# Mutating a nanobody against a LAGLIDADG homing endonuclease protein

The starting design is a nanobody that sits across a helical surface of its target, a bacterial homing endonuclease LAGLIDADG domain-containing protein. All structures and binding outcomes here are computational estimates, not measurements.

Starting nanobody: QVQLQESGGGLVQAGGSLRLSCAASGSISDPFNTGWYRQAPGKEREFVATIFISGFAIYADSVKGRFTISRDNAKNTVYLQMNSLKPEDTAVYYCAVEGFSEEGPDRLEEYWGQGTQVTVSS

Target: MAIIRNAETIEAAKTLLRSYYERNGCIRFRQDQPEKGRLGGVELRFIVGNMNERREVSNALKVLSIPHGRVYRKQPTRRQWVVPLYTRVNIVRLLQLVQPENHENLLQRIQEIIKRKSKSESKLLDQN

Computed backbone of the complex, before any changes:
Amino acid sequence: MAIIRNAETIEAAKTLLRSYYERNGCIRFRQDQPEKGRLGGVELRFIVGNMNERREVSNALKVLSIPHGRVYRKQPTRRQWVVPLYTRVNIVRLLQLVQPENHENLLQRIQEIIKRKSKSESKLLDQN
Amino acid sequence: QVQLQESGGGLVQAGGSLRLSCAASGSISDPFNTGWYRQAPGKEREFVATIFISGFAIYADSVKGRFTISRDNAKNTVYLQMNSLKPEDTAVYYCAVEGFSEEGPDRLEEYWGQGTQVTVSS
Repeated sequence: MAIIRNAETIEAAKTLLRSYYERNGCIRFRQDQPEKGRLGGVELRFIVGNMNERREVSNALKVLSIPHGRVYRKQPTRRQWVVPLYTRVNIVRLLQLVQPENHENLLQRIQEIIKRKSKSESKLLDQN
Repeated sequence: QVQLQESGGGLVQAGGSLRLSCAASGSISDPFNTGWYRQAPGKEREFVATIFISGFAIYADSVKGRFTISRDNAKNTVYLQMNSLKPEDTAVYYCAVEGFSEEGPDRLEEYWGQGTQVTVSS
């Protein structure tokens, strides 16, 4: 973990990721499926078109210490891949650090999901 | 390992132009960016510009509109075109490459050139 020291490098990674997200990134909010044990699914997507873009998005996330999910192809007929974030914690970290346009509304929606799940299962976050 | 050699510095009158070059030799397995930094006597080193592999570039506010960073991947060289130079641009300019090594994929490595002097007279 002893890796990223340069404030300029951190700011460059944030600027790069903001540019990629604002280009055509998105957050997908999935409906609850309690019968399958799924509550409040969320996915943040960076959409990339070539190997250089794929590598630099992944590396910028690594600079910020934000893991991402497995890269997958968006559509079979297009040269587009998705670099996804699947956990609410990592998506919140990304939005707070990178602050893309409209990030405050997106943060509010994700935090509502977090509160809904915490209320139904545990009060640990509320008491501590 | 990566070795960097800056060139193109010199003395120029205010309003003039210079093009700096940063030639890289050796290899880094997963390069992230290549950038320019500068340090004037008695001052801390400051960020000037950086370029990513895709060609996306970021500039310090003080040089935006006057400087352009570019990459020639065939020559493994990054350029800094400096136009409308001011005496305040006088500094030693350093090239730096950052990237991740093969042996430590979570370890960001930094390689620096030895610098090239730019002097802008009034």

Numbering is sequential along each chain. The nanobody's CDR1 loop meets target Arg55, Asn59, Ala60 and Val63, while CDR2 covers target Ala12, Thr15, Leu16, Ser19, Asn52 and Glu56. CDR3 reaches target Thr9, Asn59, Lys62 and Val63, and framework Phe47 rests on target Glu8. Each variant mutates the best nanobody so far, the incumbent, and is compared with it.

## Ile53Tyr

Ile53 in CDR2 lies against target Asn52 and makes a backbone hydrogen bond to target Glu56. What does tyrosine do here?

Predicted affinity falls, so isoleucine stays. Tyrosine keeps both interactions, leaving the loss unexplained by contacts.

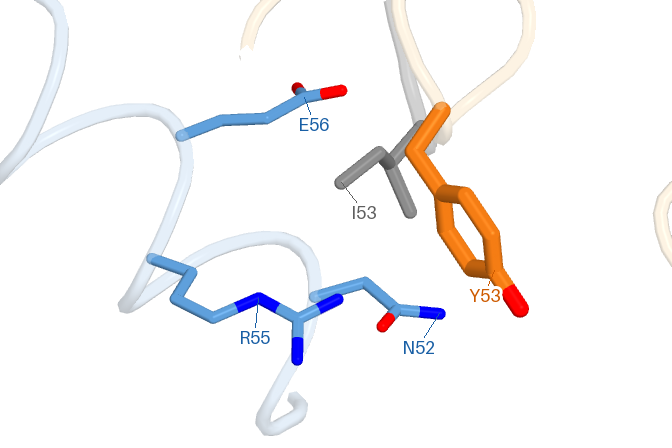
Ile53Tyr is shown with the old side chain gray, the new one orange, and target Asn52, Arg55 and Glu56 blue. Only one of the repeated predictions is pictured each time, with dashes for its possible hydrogen bonds; the text counts only contacts that most of the models share.

## Phe100Leu

The ring of Phe100 in CDR3 rests on target Asn59, Lys62 and Val63. How does leucine compare?

The variant is predicted to bind far worse and is dropped. It cannot be placed reliably on the target. Leucine is also hydrophobic, so the ring's size or flatness probably matters.

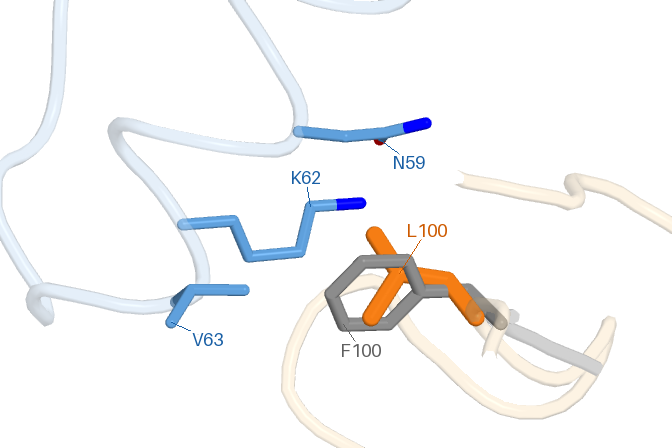
Phe100Leu is overlaid on the earlier pose, beside target Asn59, Lys62 and Val63.

## Arg107Tyr

Arg107 in CDR3 has no consistent partner on the target. What happens when it becomes tyrosine?

The predicted effect is negative, and arginine remains. The variant's position is uncertain, so contacts offer no explanation.

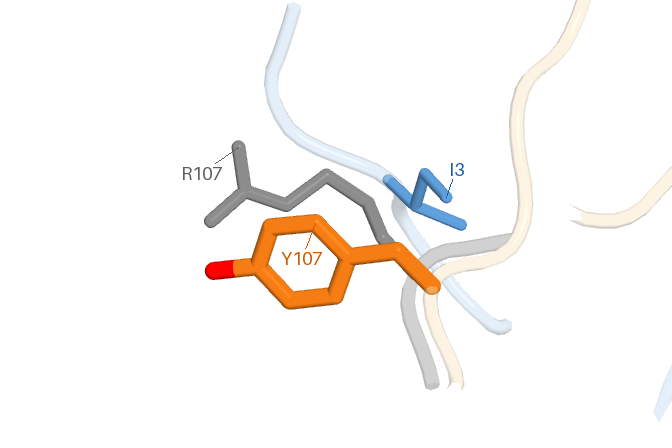
Arg107Tyr appears with target Ile3.

## Phe100Ala

What follows when CDR3's Phe100, against target Asn59, Lys62 and Val63, becomes alanine?

Predicted affinity decreases sharply, and the incumbent stands. As with leucine, no dependable binding arrangement emerges, suggesting that smaller aliphatic groups cannot replace the ring's broad surface.

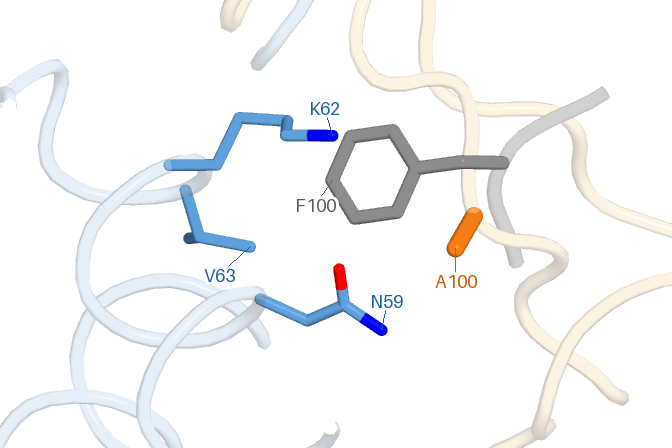
Phe100Ala is superimposed on the earlier pose, with target Asn59, Lys62 and Val63.

## Asp106Asn

Asp106 in CDR3 makes no lasting contact with the target. How does asparagine fare?

Predicted affinity rises, and this variant becomes the incumbent. Asn106 only grazes target Lys62. Asparagine resembles aspartate in shape, so the gain may come from removing the negative charge.

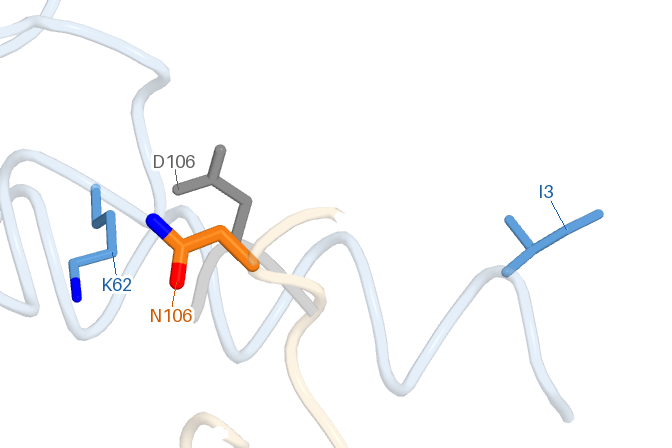
Asp106Asn is drawn with target Ile3 and Lys62.

## Asn106Ser

What if the nanobody's Asn106, just brushing target Lys62, becomes serine?

Predicted affinity is about the same, so asparagine stays. Serine has no regular target contact, and binder Phe32 loses a contact with target Ala13. That both neutral residues serve suggests charge matters more here than touching the lysine.

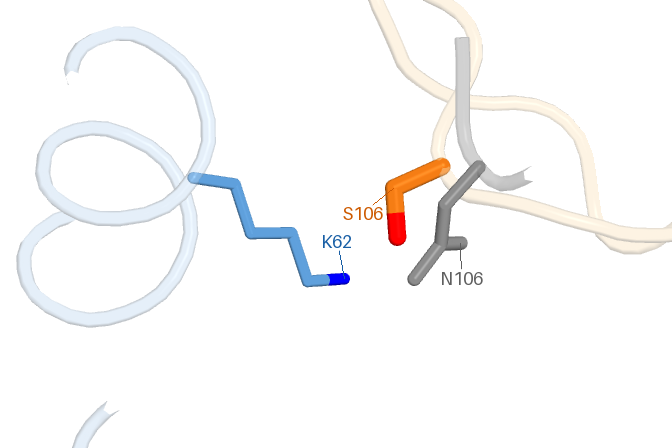
Asn106Ser is shown beside target Lys62.

## Glu98Lys

Glu98 in CDR3 leans on target Thr9 and hydrogen-bonds to it. What does reversing its charge with lysine do?

The variant is predicted to bind more tightly and takes over as incumbent, carrying Asn106 too. Lys98 keeps the same kinds of contact with target Thr9. The gain may be electrostatic, though the contacts do not establish that.

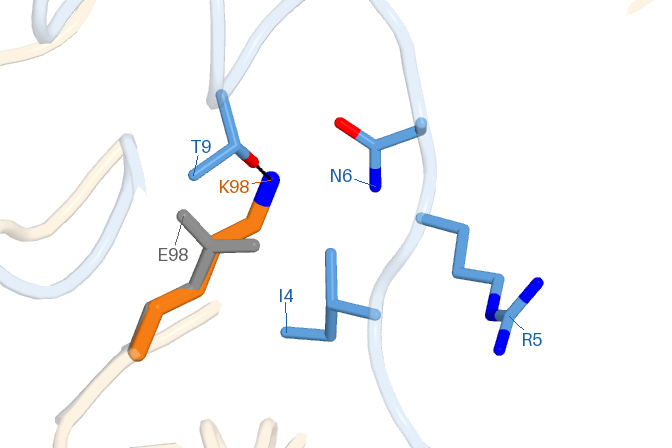
Glu98Lys appears with target Ile4, Arg5, Asn6 and Thr9.

## Phe52Trp

Phe52 in CDR2 sits on the hydrophobic target residues Ala12 and Leu16. How does tryptophan perform?

Predicted affinity falls steeply, and the mutation is discarded. Trp52 keeps those partners and adds target Ala13, Glu56 and Ala60, while binder Phe47 regains a contact with target Glu8 that the incumbent lacks. However, binder Phe32 loses target Ala13 and Ala60, so the larger ring probably crowds its neighbour.

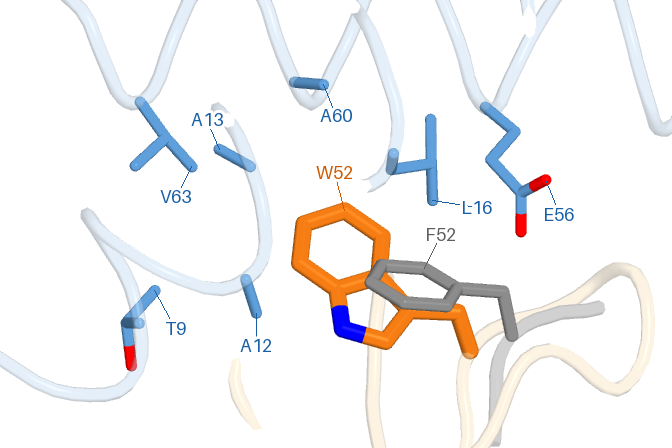
Phe52Trp is drawn among target residues including Ala12, Ala13, Leu16, Glu56 and Ala60.

## Pro31Ile

Pro31 in CDR1 only skims target Asn59. What is the effect of isoleucine?

Predicted affinity hardly changes, and proline is retained. Isoleucine touches the same residue just as lightly, suggesting a peripheral position.

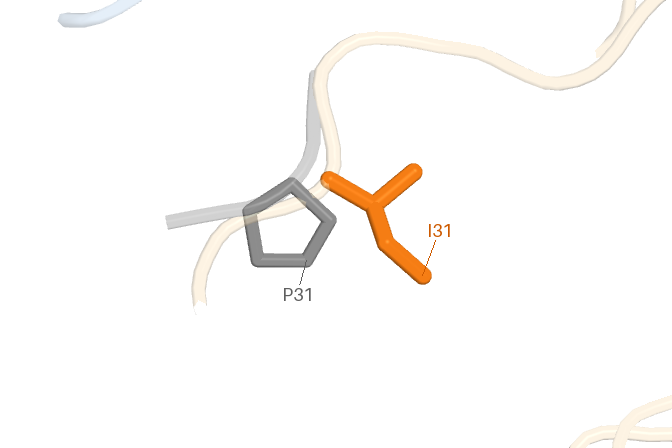
Pro31Ile is shown with no target residue near enough to draw.

## Phe52Tyr

What happens if CDR2's Phe52, on target Ala12 and Leu16, gains a hydroxyl as tyrosine?

The variant is predicted to bind more weakly, so phenylalanine stays. Tyr52 hydrogen-bonds to the backbone of target Ala12 and lies against target Leu16 and Glu56, while binder Phe47 picks up target Glu8. As with tryptophan, extra bulk and polarity seem to suit this site poorly, and the new bond may not repay the cost of stripping water from the hydroxyl.

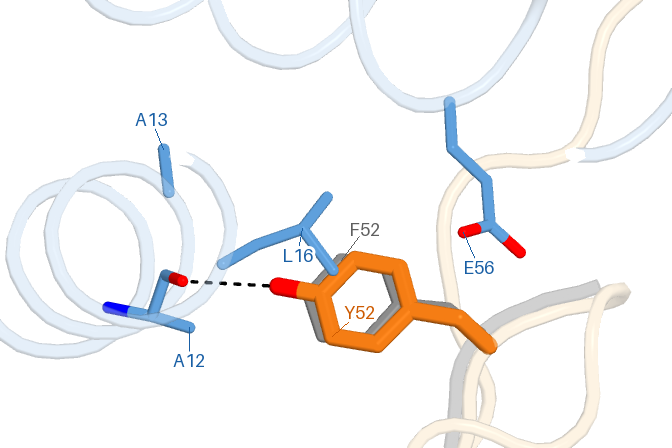
Phe52Tyr appears with target Ala12, Ala13, Leu16 and Glu56.

## Phe32Val

In the incumbent, Phe32 of CDR1 spans target Thr9, Ala13, Asn59, Ala60 and Val63. How does valine compare?

The predicted effect is strongly negative, and the incumbent holds. Val32 merely brushes target Asn59 and Val63, although binder Phe47 gains target Glu8. Valine is probably too short to bridge the two helical stretches.

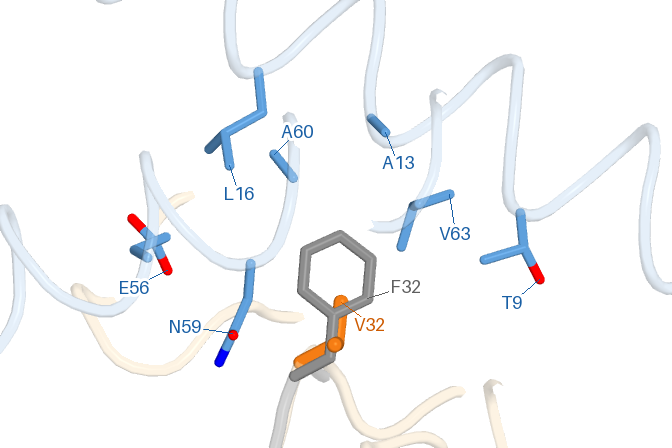
Phe32Val is shown among target residues including Thr9, Ala13, Asn59, Ala60 and Val63.

## Ser54Asn

Ser54 in CDR2 hydrogen-bonds to target Glu56 through both backbone and side chain. What does asparagine bring?

Predicted affinity decreases greatly, so serine remains. No trustworthy placement is found for the variant. Serine's short hydroxyl may meet the carboxylate in a geometry that a longer amide cannot match.

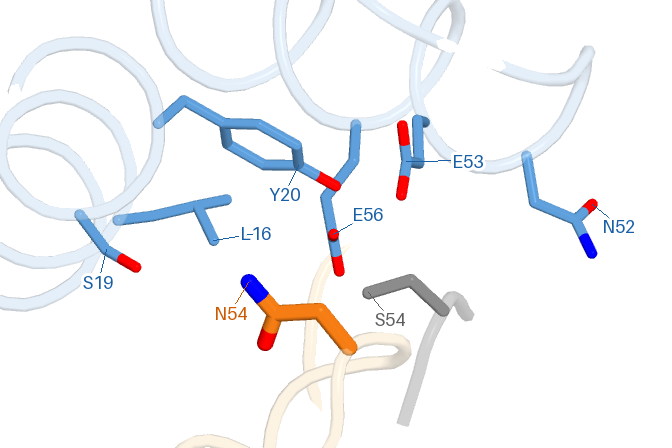
Ser54Asn is drawn with target Leu16, Ser19, Tyr20, Asn52, Glu53 and Glu56.

## Glu103Thr

Glu103 in CDR3 lacks a stable target contact. What follows from threonine?

The predicted effect is roughly neutral, and the mutation is not kept. Threonine finds no partner either, which probably explains the indifference.

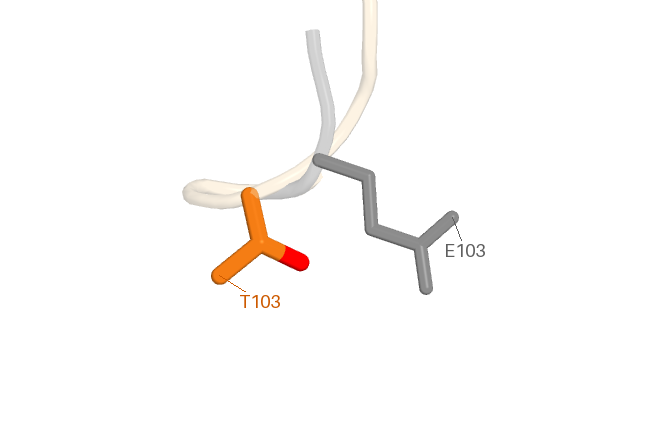
Glu103Thr appears with no target residue within drawing range.

## Glu110Met

Glu110 in CDR3 lightly touches target Ile4 and Asn6. How does methionine fare?

Predicted affinity stays about level, leaving the incumbent in place. Met110 has no persistent target contact, and binder Ile53 loses its backbone hydrogen bond to target Glu56. Neither change appears decisive.

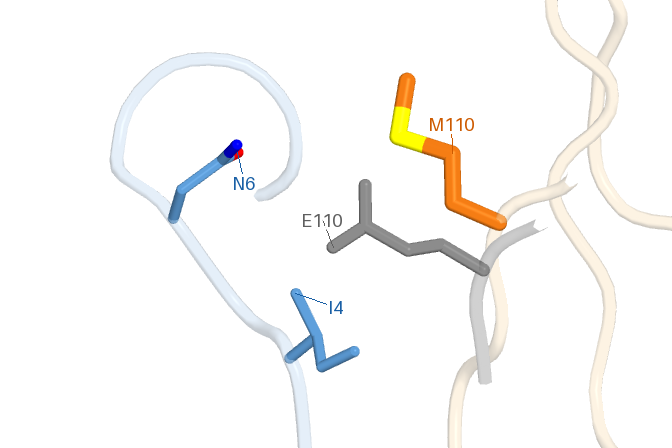
Glu110Met is shown with target Ile4 and Asn6.

## Ile58Met

Ile58 in CDR2 nestles against target Ala12 and Thr15. What does methionine do there?

The variant is predicted to bind worse and is set aside. Met58 meets the same residues, and binder Phe47 gains target Glu8, so contacts do not explain the result. A flexible chain may cost more to immobilize than branched isoleucine.

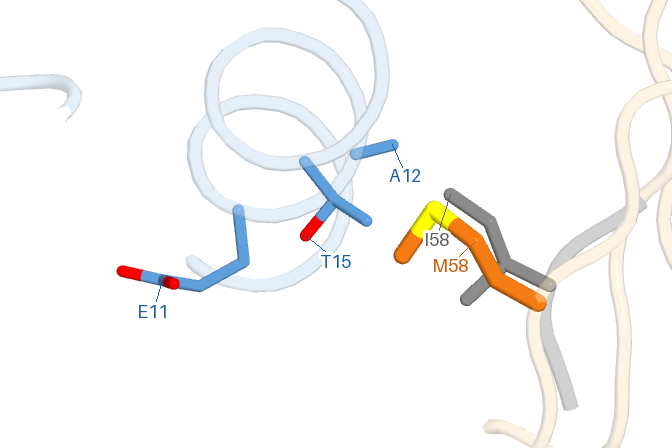
Ile58Met is drawn beside target Glu11, Ala12 and Thr15.

## Ile53Val

CDR2's Ile53 touches target Asn52, with a backbone hydrogen bond to target Glu56. What if it becomes valine?

Predicted affinity is essentially unchanged, so isoleucine stays. Val53 keeps the packing but loses the hydrogen bond, while binder Pro105 gains a backbone hydrogen bond to target Lys62. Given the tyrosine result, this position seems to prefer compact, branched side chains.

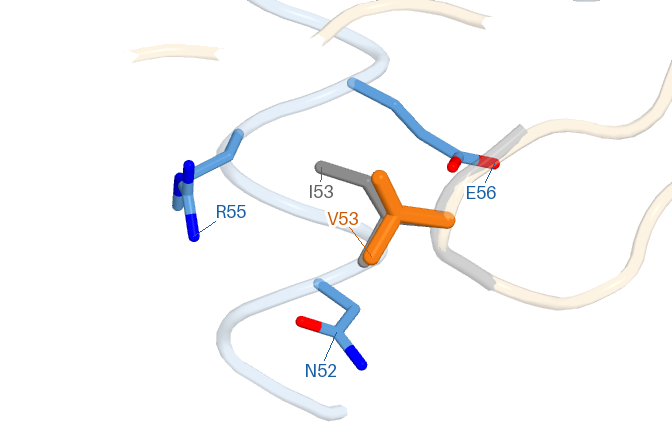
Ile53Val appears with target Asn52, Arg55 and Glu56.

## The design carrying Asp106Asn and Glu98Lys

The best design overall combines Asp106Asn and Glu98Lys. It is predicted to bind far better than the start, with moderate confidence in the modelled interface.

Final nanobody: QVQLQESGGGLVQAGGSLRLSCAASGSISDPFNTGWYRQAPGKEREFVATIFISGFAIYADSVKGRFTISRDNAKNTVYLQMNSLKPEDTAVYYCAVKGFSEEGPNRLEEYWGQGTQVTVSS

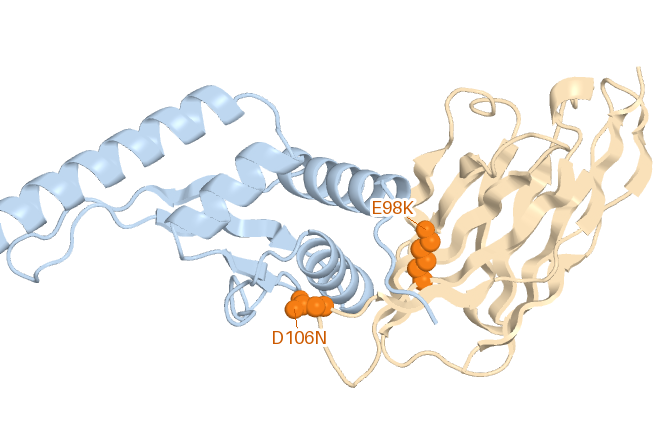
The final complex shows the target pale blue, the nanobody pale orange, and the changed side chains as orange spheres.

## What this target wants

The predictions favor phenylalanine at binder positions 32, 52 and 100, covering the helical surface around target Ala12, Ala13, Leu16 and Val63. They also favor a small hydrogen-bonding serine at 54, facing target Glu56, and branched aliphatic residues at 53 and 58. In CDR3, they prefer lysine to glutamate at 98 and a neutral polar residue to aspartate at 106, although removing the charge at 103 or 110 makes little difference.

The other contacts are untested by mutation. Binder Asp30 hydrogen-bonds to target Asn59 and forms a salt bridge with target Lys62. Binder Phe56 covers target Thr15, Leu16 and Ser19, and binder Leu108 meets target Thr9.

On the binder, the predictions argue against shrinking 32 or 100, enlarging 52 or 54, and placing tyrosine at 53 or 107 or methionine at 58. They favor preserving the fit of the existing rings over simply adding contacts.